The site's most distinctive residue was a tyrosine near the end of the target chain, directly beside one tryptophan and close to another. The target was a DUF5615 domain-containing protein from a Chloroflexota bacterium, and the starting design was a helical minibinder of 66 residues. All structures and binding effects here came from computer models, with nothing measured.

Target sequence: MKIYLDDCAYSKRLKRQLEAAGHQVQTPFDAGLSGQPDDVHLGYAAEHGWALLTYNADDFITLHEQSSAHAGLLIVCQDADMTKNMRYADIVQVVQNLAASDVPIAGQLYVLNYWKW

Starting binder: DLEVTKEMIEKAREVLKKYGLPPLSDEEIKEIIRRYRKKAEEYGYKFTKAHIANIFLADAAERKNQ

This is the structural model for those sequences.
């Protein structure tokens, strides 16, 4: 899967683990878009066929409700109790579960936490 | 207590038909929606109609993986 890691979700370790699982990963730094607002990141990802992965659920759900013209939105929900949060390996696994399920990605919003089996 | 509306059930049936998933009873649909709504609340995240397709696709994929 082609994945654009939003600034809030970016980690060198997460990027390496996603790539090791066979995904293509781009970041705002790679695109020259570091520090830009959410709509700029989503617009770029949509234009280039990248599914956008983010921890920022509320802002991207709002953008999705305004327009589904994107290559996919992958939301990772976080809890204040960090023991409940998905580890990087969990995030990789749920992305794999989604990718293996033959569901449409473009134009769709997915909450990756629902895909943790 | 989260109430599952008739509109949510109708949307779920539309999704099941659109993606060729097995039909479910009203009670099965309600149980699935309640389960994923509870997950959304635990993660502190607003549940909307936009999630109905996601939760039924995720449920179907999970069952297929058993």
């Amino acid at each position: 899967m082609k994945i654009y890691l939003d600034d809030c979700a970016y980690s060198k370790r997460l990027k390496r683990q996603l790539e090791a699982a066979g995904h293509q990963v781009q970041t705002p730094f790679d695109a020259g878009l570091s520090g830009q607002p959410d709509d700029v990141h989503l617009g770029y990802a949509a234009e280039h066929g990248w599914a956008l992965l983010t921890y920022n659920a509320d802002d991207f759900i709002t953008l999705h409700e305004q327009s589904s013209a994107h290559a996919g939105l992958l939301i990772v929900c976080q809890d204040a109790d960090m023991t409940k949060n998905m580890r990087y390996a969990d995030i990789v696994q749920v992305v794999q579960n989604l990718a293996a399920s033959d569901v449409p990605i473009a134009g769709q919003l997915y909450v990756l936490n629902y895909w943790k089996w | 207590d989260l109430e599952v509306t008739k509109e949510m059930i109708e949307k779920a049936r539309e999704v099941l038909k659109k993606y060729g998933l097995p039909p479910l009873s009203d009670e099965e649909i309600k149980e699935i929606i309640r389960r994923y709504r509870k997950k959304a609340e635990e993660y502190g995240y607003k549940f909307t109609k936009a999630h109905i397709a996601n939760i039924f696709l995720a449920d179907a994929a999970e069952r297929k993986n058993q």

The binder's second helix lay against that tyrosine, the target's Y114, and its third helix ran along the tryptophans, W115 and W117. Each mutant was compared with the reference, the best design up to that point.

## Position 54 in the third helix

The first mutation was N to S at position 54, where the asparagine had touched the target's Y110 and Y114 and hydrogen-bonded to W115. Predicted binding was stronger, and this mutant became the reference.

Serine stayed against Y110 and hydrogen-bonded to the target backbone at L109. The binder's K46 backbone and T48 also gained hydrogen bonds, to the target's D58 and E65 respectively. The smaller side chain may have let the binder settle differently.

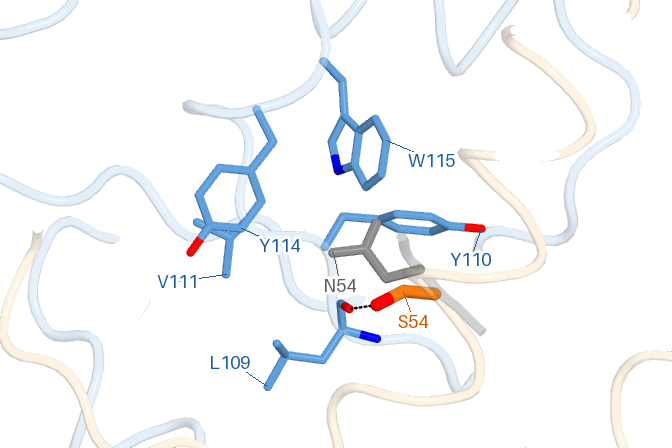
N to S at position 54 near L109, Y110 and W115, with the old side chain gray, the new one orange and target residues blue. Each close-up shows one of several predicted models, with close polar atoms joined by dashes; the description keeps to bonds found in a majority of the models.

## Positions 39 and 54

Two mutations came together: K to D at position 39, which had leaned on the target's Y114, and S to W at position 54, which had contacted L109 and Y110. The pair was computed to be strongly unfavorable, with no reliable pose. Tryptophan may have been too bulky, but the charge reversal could also have contributed.

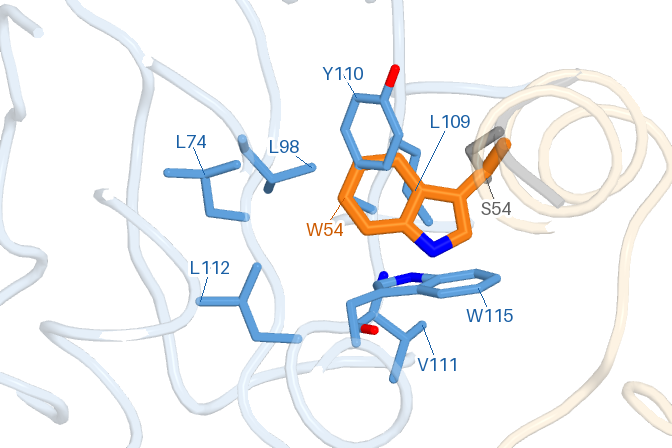
S to W at position 54, overlaid on the reference pose near the target's L109, Y110, V111 and W115.

## Position 43 in the second helix

Y to I at position 43 replaced a ring that had rested on the target's C77 and N113. Predicted binding was much weaker, and the model could not place the binder with confidence. Isoleucine probably lacked the reach and flat face of tyrosine.

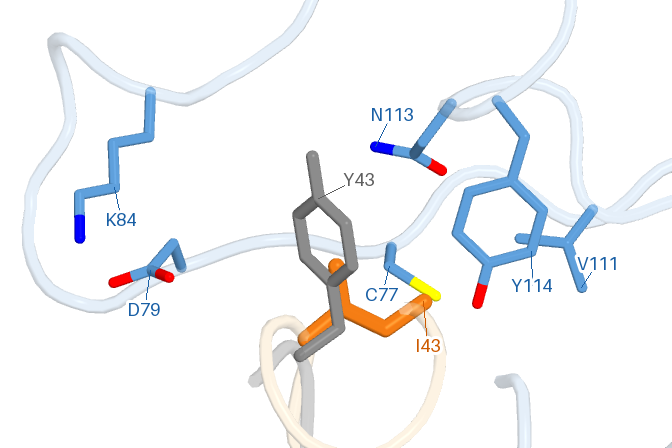
Y to I at position 43, overlaid on the reference pose near the target's C77, N113 and Y114.

## Isoleucine at 54

S to I at position 54 removed the serine that had bonded to the target's L109 backbone. The change was computed to be highly unfavorable and left no dependable pose. Isoleucine's side chain cannot hydrogen-bond, and its branching may have crowded the target strand.

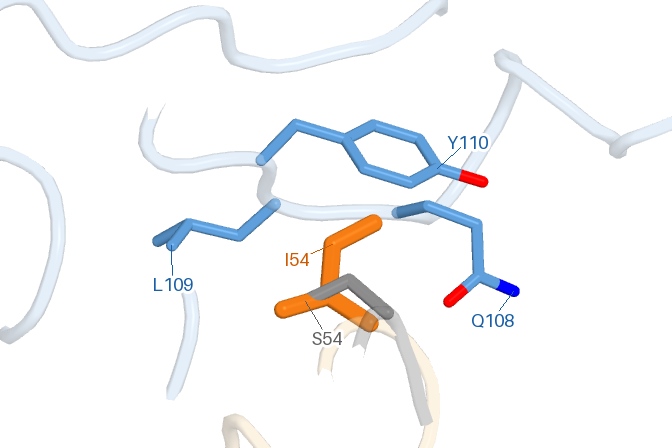
S to I at position 54, overlaid on the reference pose beside the target's Q108, L109 and Y110.

## Aspartate at 51

The binder's H51 had sat against the target's I61. With H to D at position 51, predicted binding was weaker. Aspartate only grazed the target's L109, V111 and Y114, and the hydrogen bonds to D58 and E65 disappeared. A short, charged group probably suited this oily patch poorly.

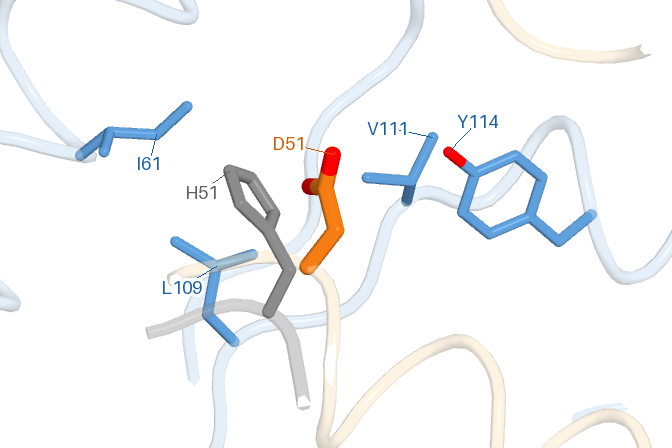
H to D at position 51, with the target's I61, L109, V111 and Y114.

## Aspartate at 57

L to D at position 57 replaced a leucine that had touched the target's P104 and Q108. This was computed to be unfavorable. The binder shifted, putting aspartate against the target's Y110 and W115, while its Y19 left P104. Placing a charge among nonpolar groups was the likely cost.

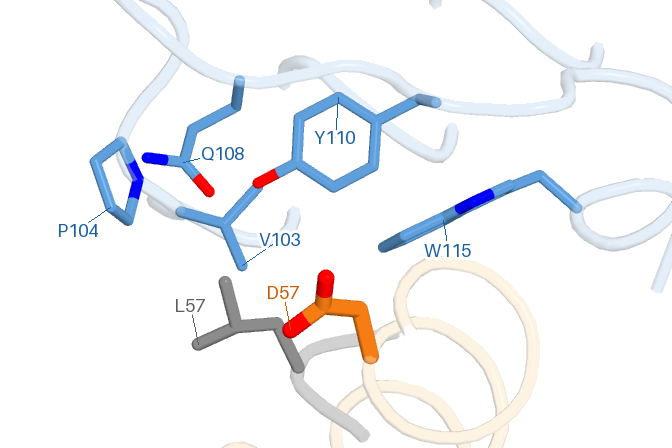
L to D at position 57, with the target's V103, P104, Q108, Y110 and W115.

## Leucine at 54

S to L at position 54 again altered the residue facing the target's L109 and Y110. Predicted binding was weaker, and the pose was uncertain. Leucine fared less badly than isoleucine, but both results suggested a need for something small and polar.

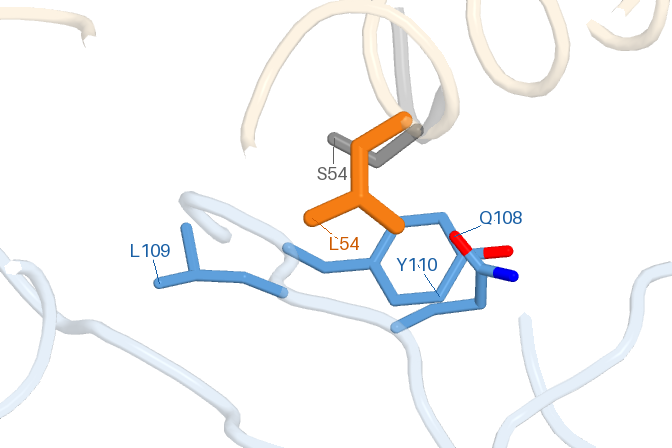
S to L at position 54, overlaid on the reference pose beside the target's Q108, L109 and Y110.

## Tryptophan at 51

H to W at position 51 enlarged the ring beside the target's I61. The mutation was computed to be unfavorable. Tryptophan kept that contact and reached L109 and V111, but the binder's K46 lost its backbone hydrogen bond to the target's D58. The extra bulk may have displaced the neighboring loop.

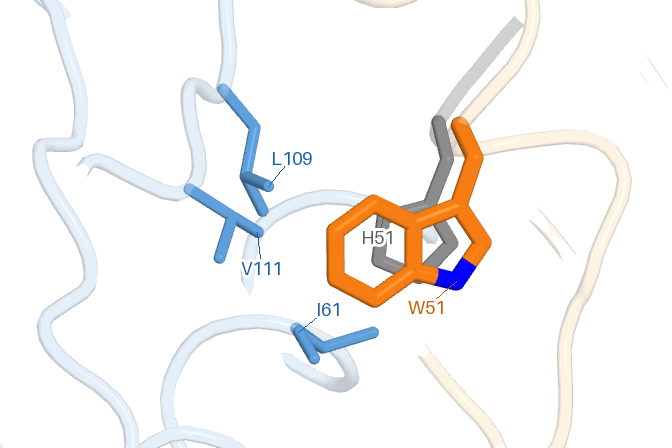
H to W at position 51, with the target's I61, L109 and V111.

## Position 59 in the third helix

D to F at position 59 changed a residue with no consistent target contact. Predicted binding was weaker. Phenylalanine found no lasting partner either, and contacts rearranged elsewhere, with the binder's Y43 leaving the target's C77. The local contacts did not explain the result.

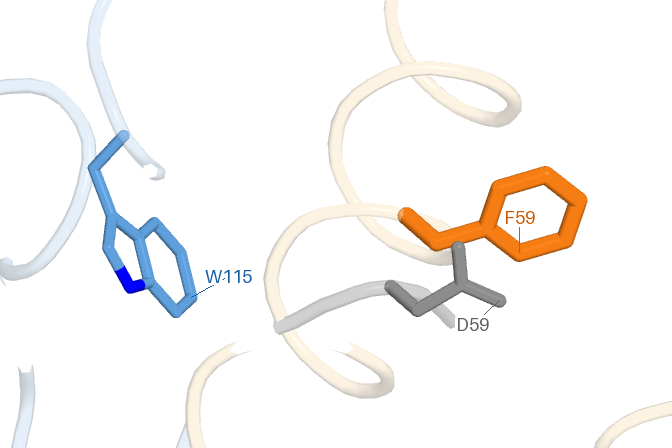
D to F at position 59, with the target's W115.

## Position 48 in the loop

T to A at position 48 removed a hydroxyl group from a residue that had hydrogen-bonded to the target's E65. It was computed to be unfavorable. Alanine made no stable contact, and the binder's Y45 slipped off the target's I61. Threonine had probably helped tether the loop.

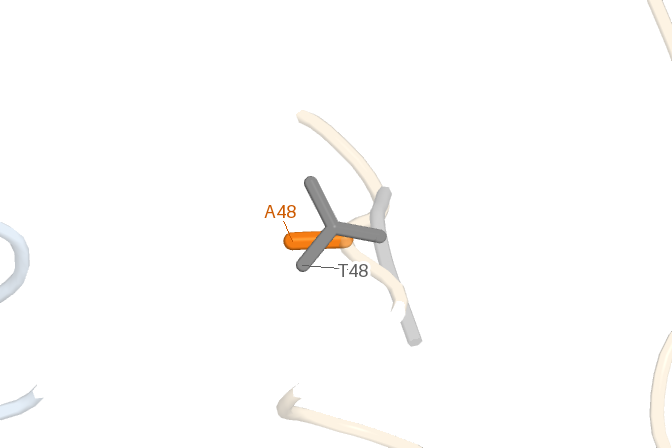
T to A at position 48, with the old binder overlaid on the new pose and no target residue near enough to draw.

## Position 53 in the third helix

A to V at position 53 enlarged a residue that had only brushed the target's Q108. Predicted binding came out weaker, although valine made fuller contact with Q108. The contacts offered no clear reason, though valine generally suits helices less well than alanine.

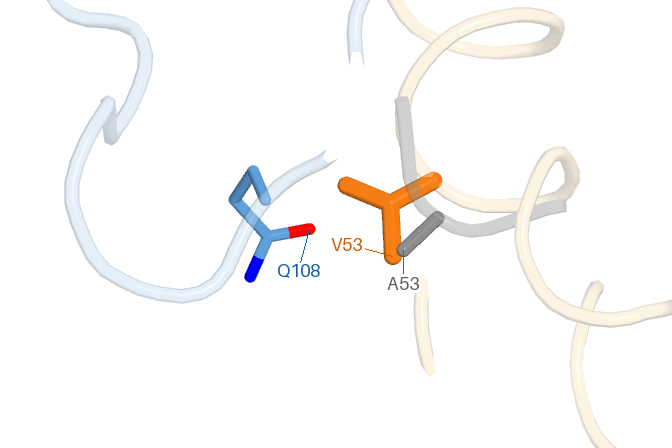
A to V at position 53, beside the target's Q108.

## Positions 41 and 62

This mutant combined E to K at position 41, which had no regular target contact, with E to R at position 62, which had rested on the target's W117. Predicted binding was much stronger, and both mutations entered the reference.

K41 still had no steady partner. R62 kept the W117 contact and added a hydrogen bond to the target backbone at Y114. Arginine can lie along an aromatic ring while donating hydrogen bonds, making it a plausible contributor, but neither mutation was tested alone.

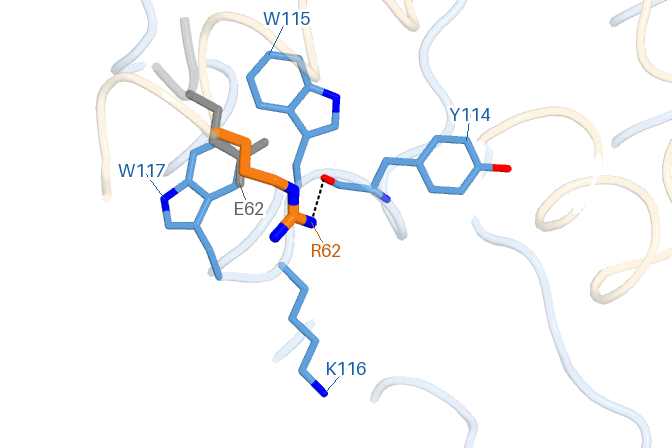
E to R at position 62, with the target's Y114, W115, K116 and W117.

## Leucine at 51

H to L at position 51 again replaced the histidine against the target's I61. This was computed to be favorable, and the mutant became the reference. Leucine held the same contact, while the binder's Y45 gained one with the target's A57. It probably matched the oily surface without aspartate's charge or tryptophan's bulk.

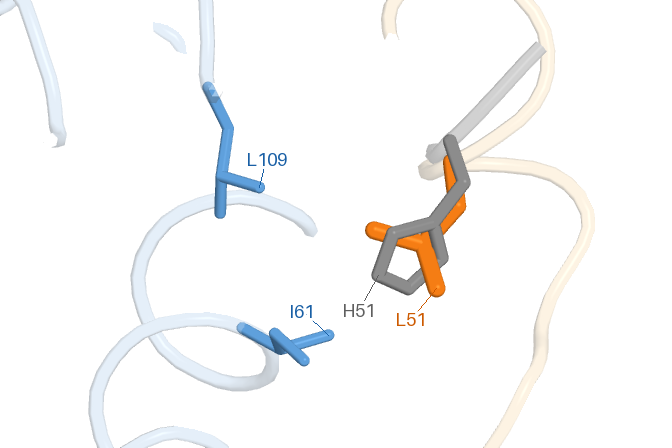
H to L at position 51, with the target's I61 and L109.

## Arginine at 45

Y to R at position 45 replaced a loop tyrosine that had touched the target's A57, I61, C77 and V111 and hydrogen-bonded to Y114. Predicted binding was far weaker. Arginine retained C77 and formed a salt bridge with the target's D58, which apparently could not make up for the ring's broad nonpolar contact.

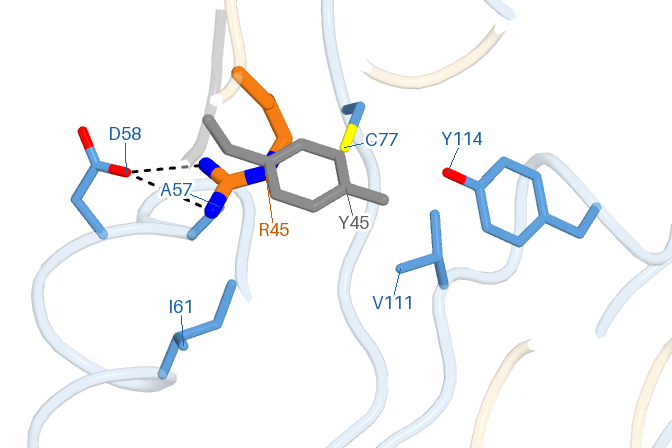
Y to R at position 45, with the target's A57, D58, I61, C77, V111 and Y114.

## Methionine at 57

L to M at position 57 changed a leucine that by then lay on the target's Y110. Predicted binding was essentially unchanged, so the reference stayed. Methionine also reached the target's V103 and P104, suggesting that this patch accepted another nonpolar shape without rewarding the extra reach.

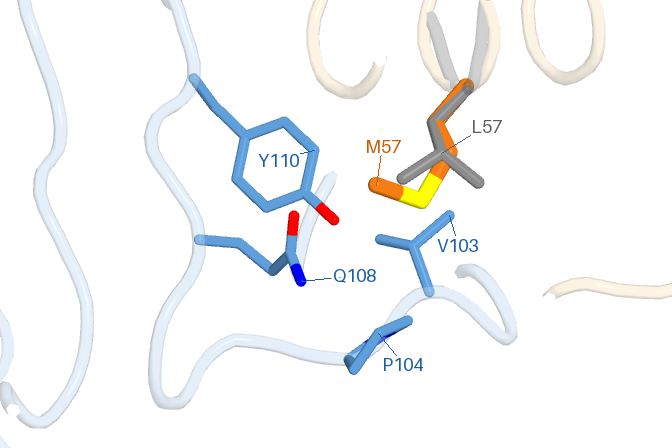
L to M at position 57, with the target's V103, P104, Q108 and Y110.

## Positions 51 and 62

L to S at position 51 altered the partner of the target's I61, and R to G at position 62 altered that of Y114 and W117. Together they were computed to be very unfavorable. Neither new residue held a target contact, and glycine may also have loosened the helix. Their separate costs remained unknown.

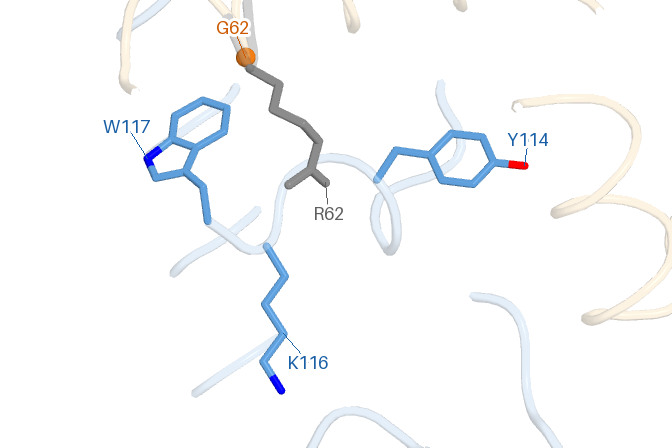
R to G at position 62, with the target's Y114, K116 and W117.

## Aspartate at 45

Y to D at position 45 again removed the ring spanning the target's A57, I61, C77 and V111. Predicted binding was much weaker. Aspartate kept no regular contact, and the binder moved, its Y43 leaving the target's N113 and Y114. As with arginine, a charged side chain seemed a poor substitute for the ring.

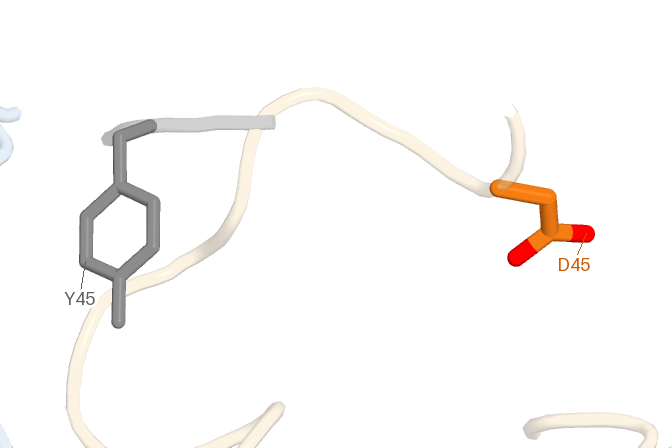
Y to D at position 45, with the old binder overlaid on the new pose and no target residue near enough to draw.

## Isoleucine at 57

L to I at position 57 reshaped the side chain on the target's Y110. The mutation was computed to be about neutral and was not kept. Isoleucine touched the target's V103, Y110 and W115, so nonpolar character seemed to matter more here than exact shape.

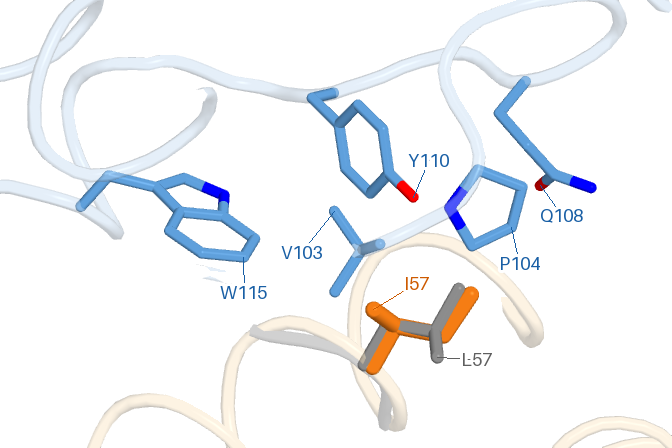
L to I at position 57, with the target's V103, P104, Q108, Y110 and W115.

## What the target wants

The best design carried four mutations: E to K at position 41, H to L at 51, N to S at 54 and E to R at 62. Its interface was modelled with confidence, and its predicted binding was much stronger than the starting design's.

Final binder: DLEVTKEMIEKAREVLKKYGLPPLSDEEIKEIIRRYRKKAKEYGYKFTKALIASIFLADAARRKNQ

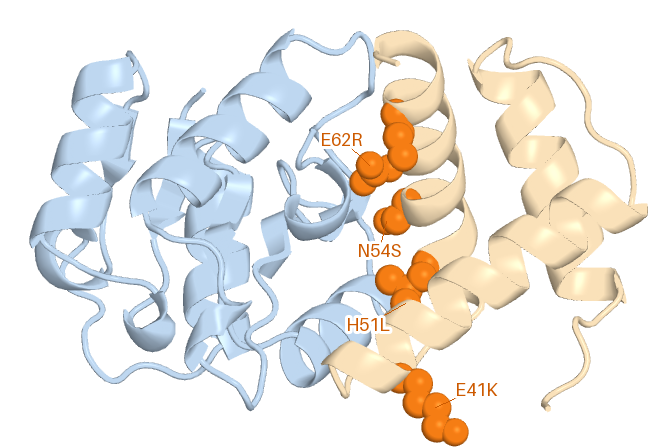
The final complex, with the target pale blue, the binder pale orange and the mutated side chains as orange spheres.

The predictions favored tyrosines at binder positions 43 and 45, covering the target's surface around C77 and Y114. They also favored medium-sized nonpolar side chains: leucine at 51 against the target's I61, and leucine, methionine or isoleucine at 57 against Y110.

Among polar residues, they favored a small serine at 54 for the target's L109 backbone and threonine at 48 for its E65. Arginine at 62, by the target's Y114 and W117, was supported only in combination with lysine at 41.

The predictions argued against losing either tyrosine ring, placing aspartate at 51 or 57, and adding bulk at 51 or 54. Valine at 53 and phenylalanine at 59 were also disfavored, and extra contacts alone did not ensure stronger predicted binding.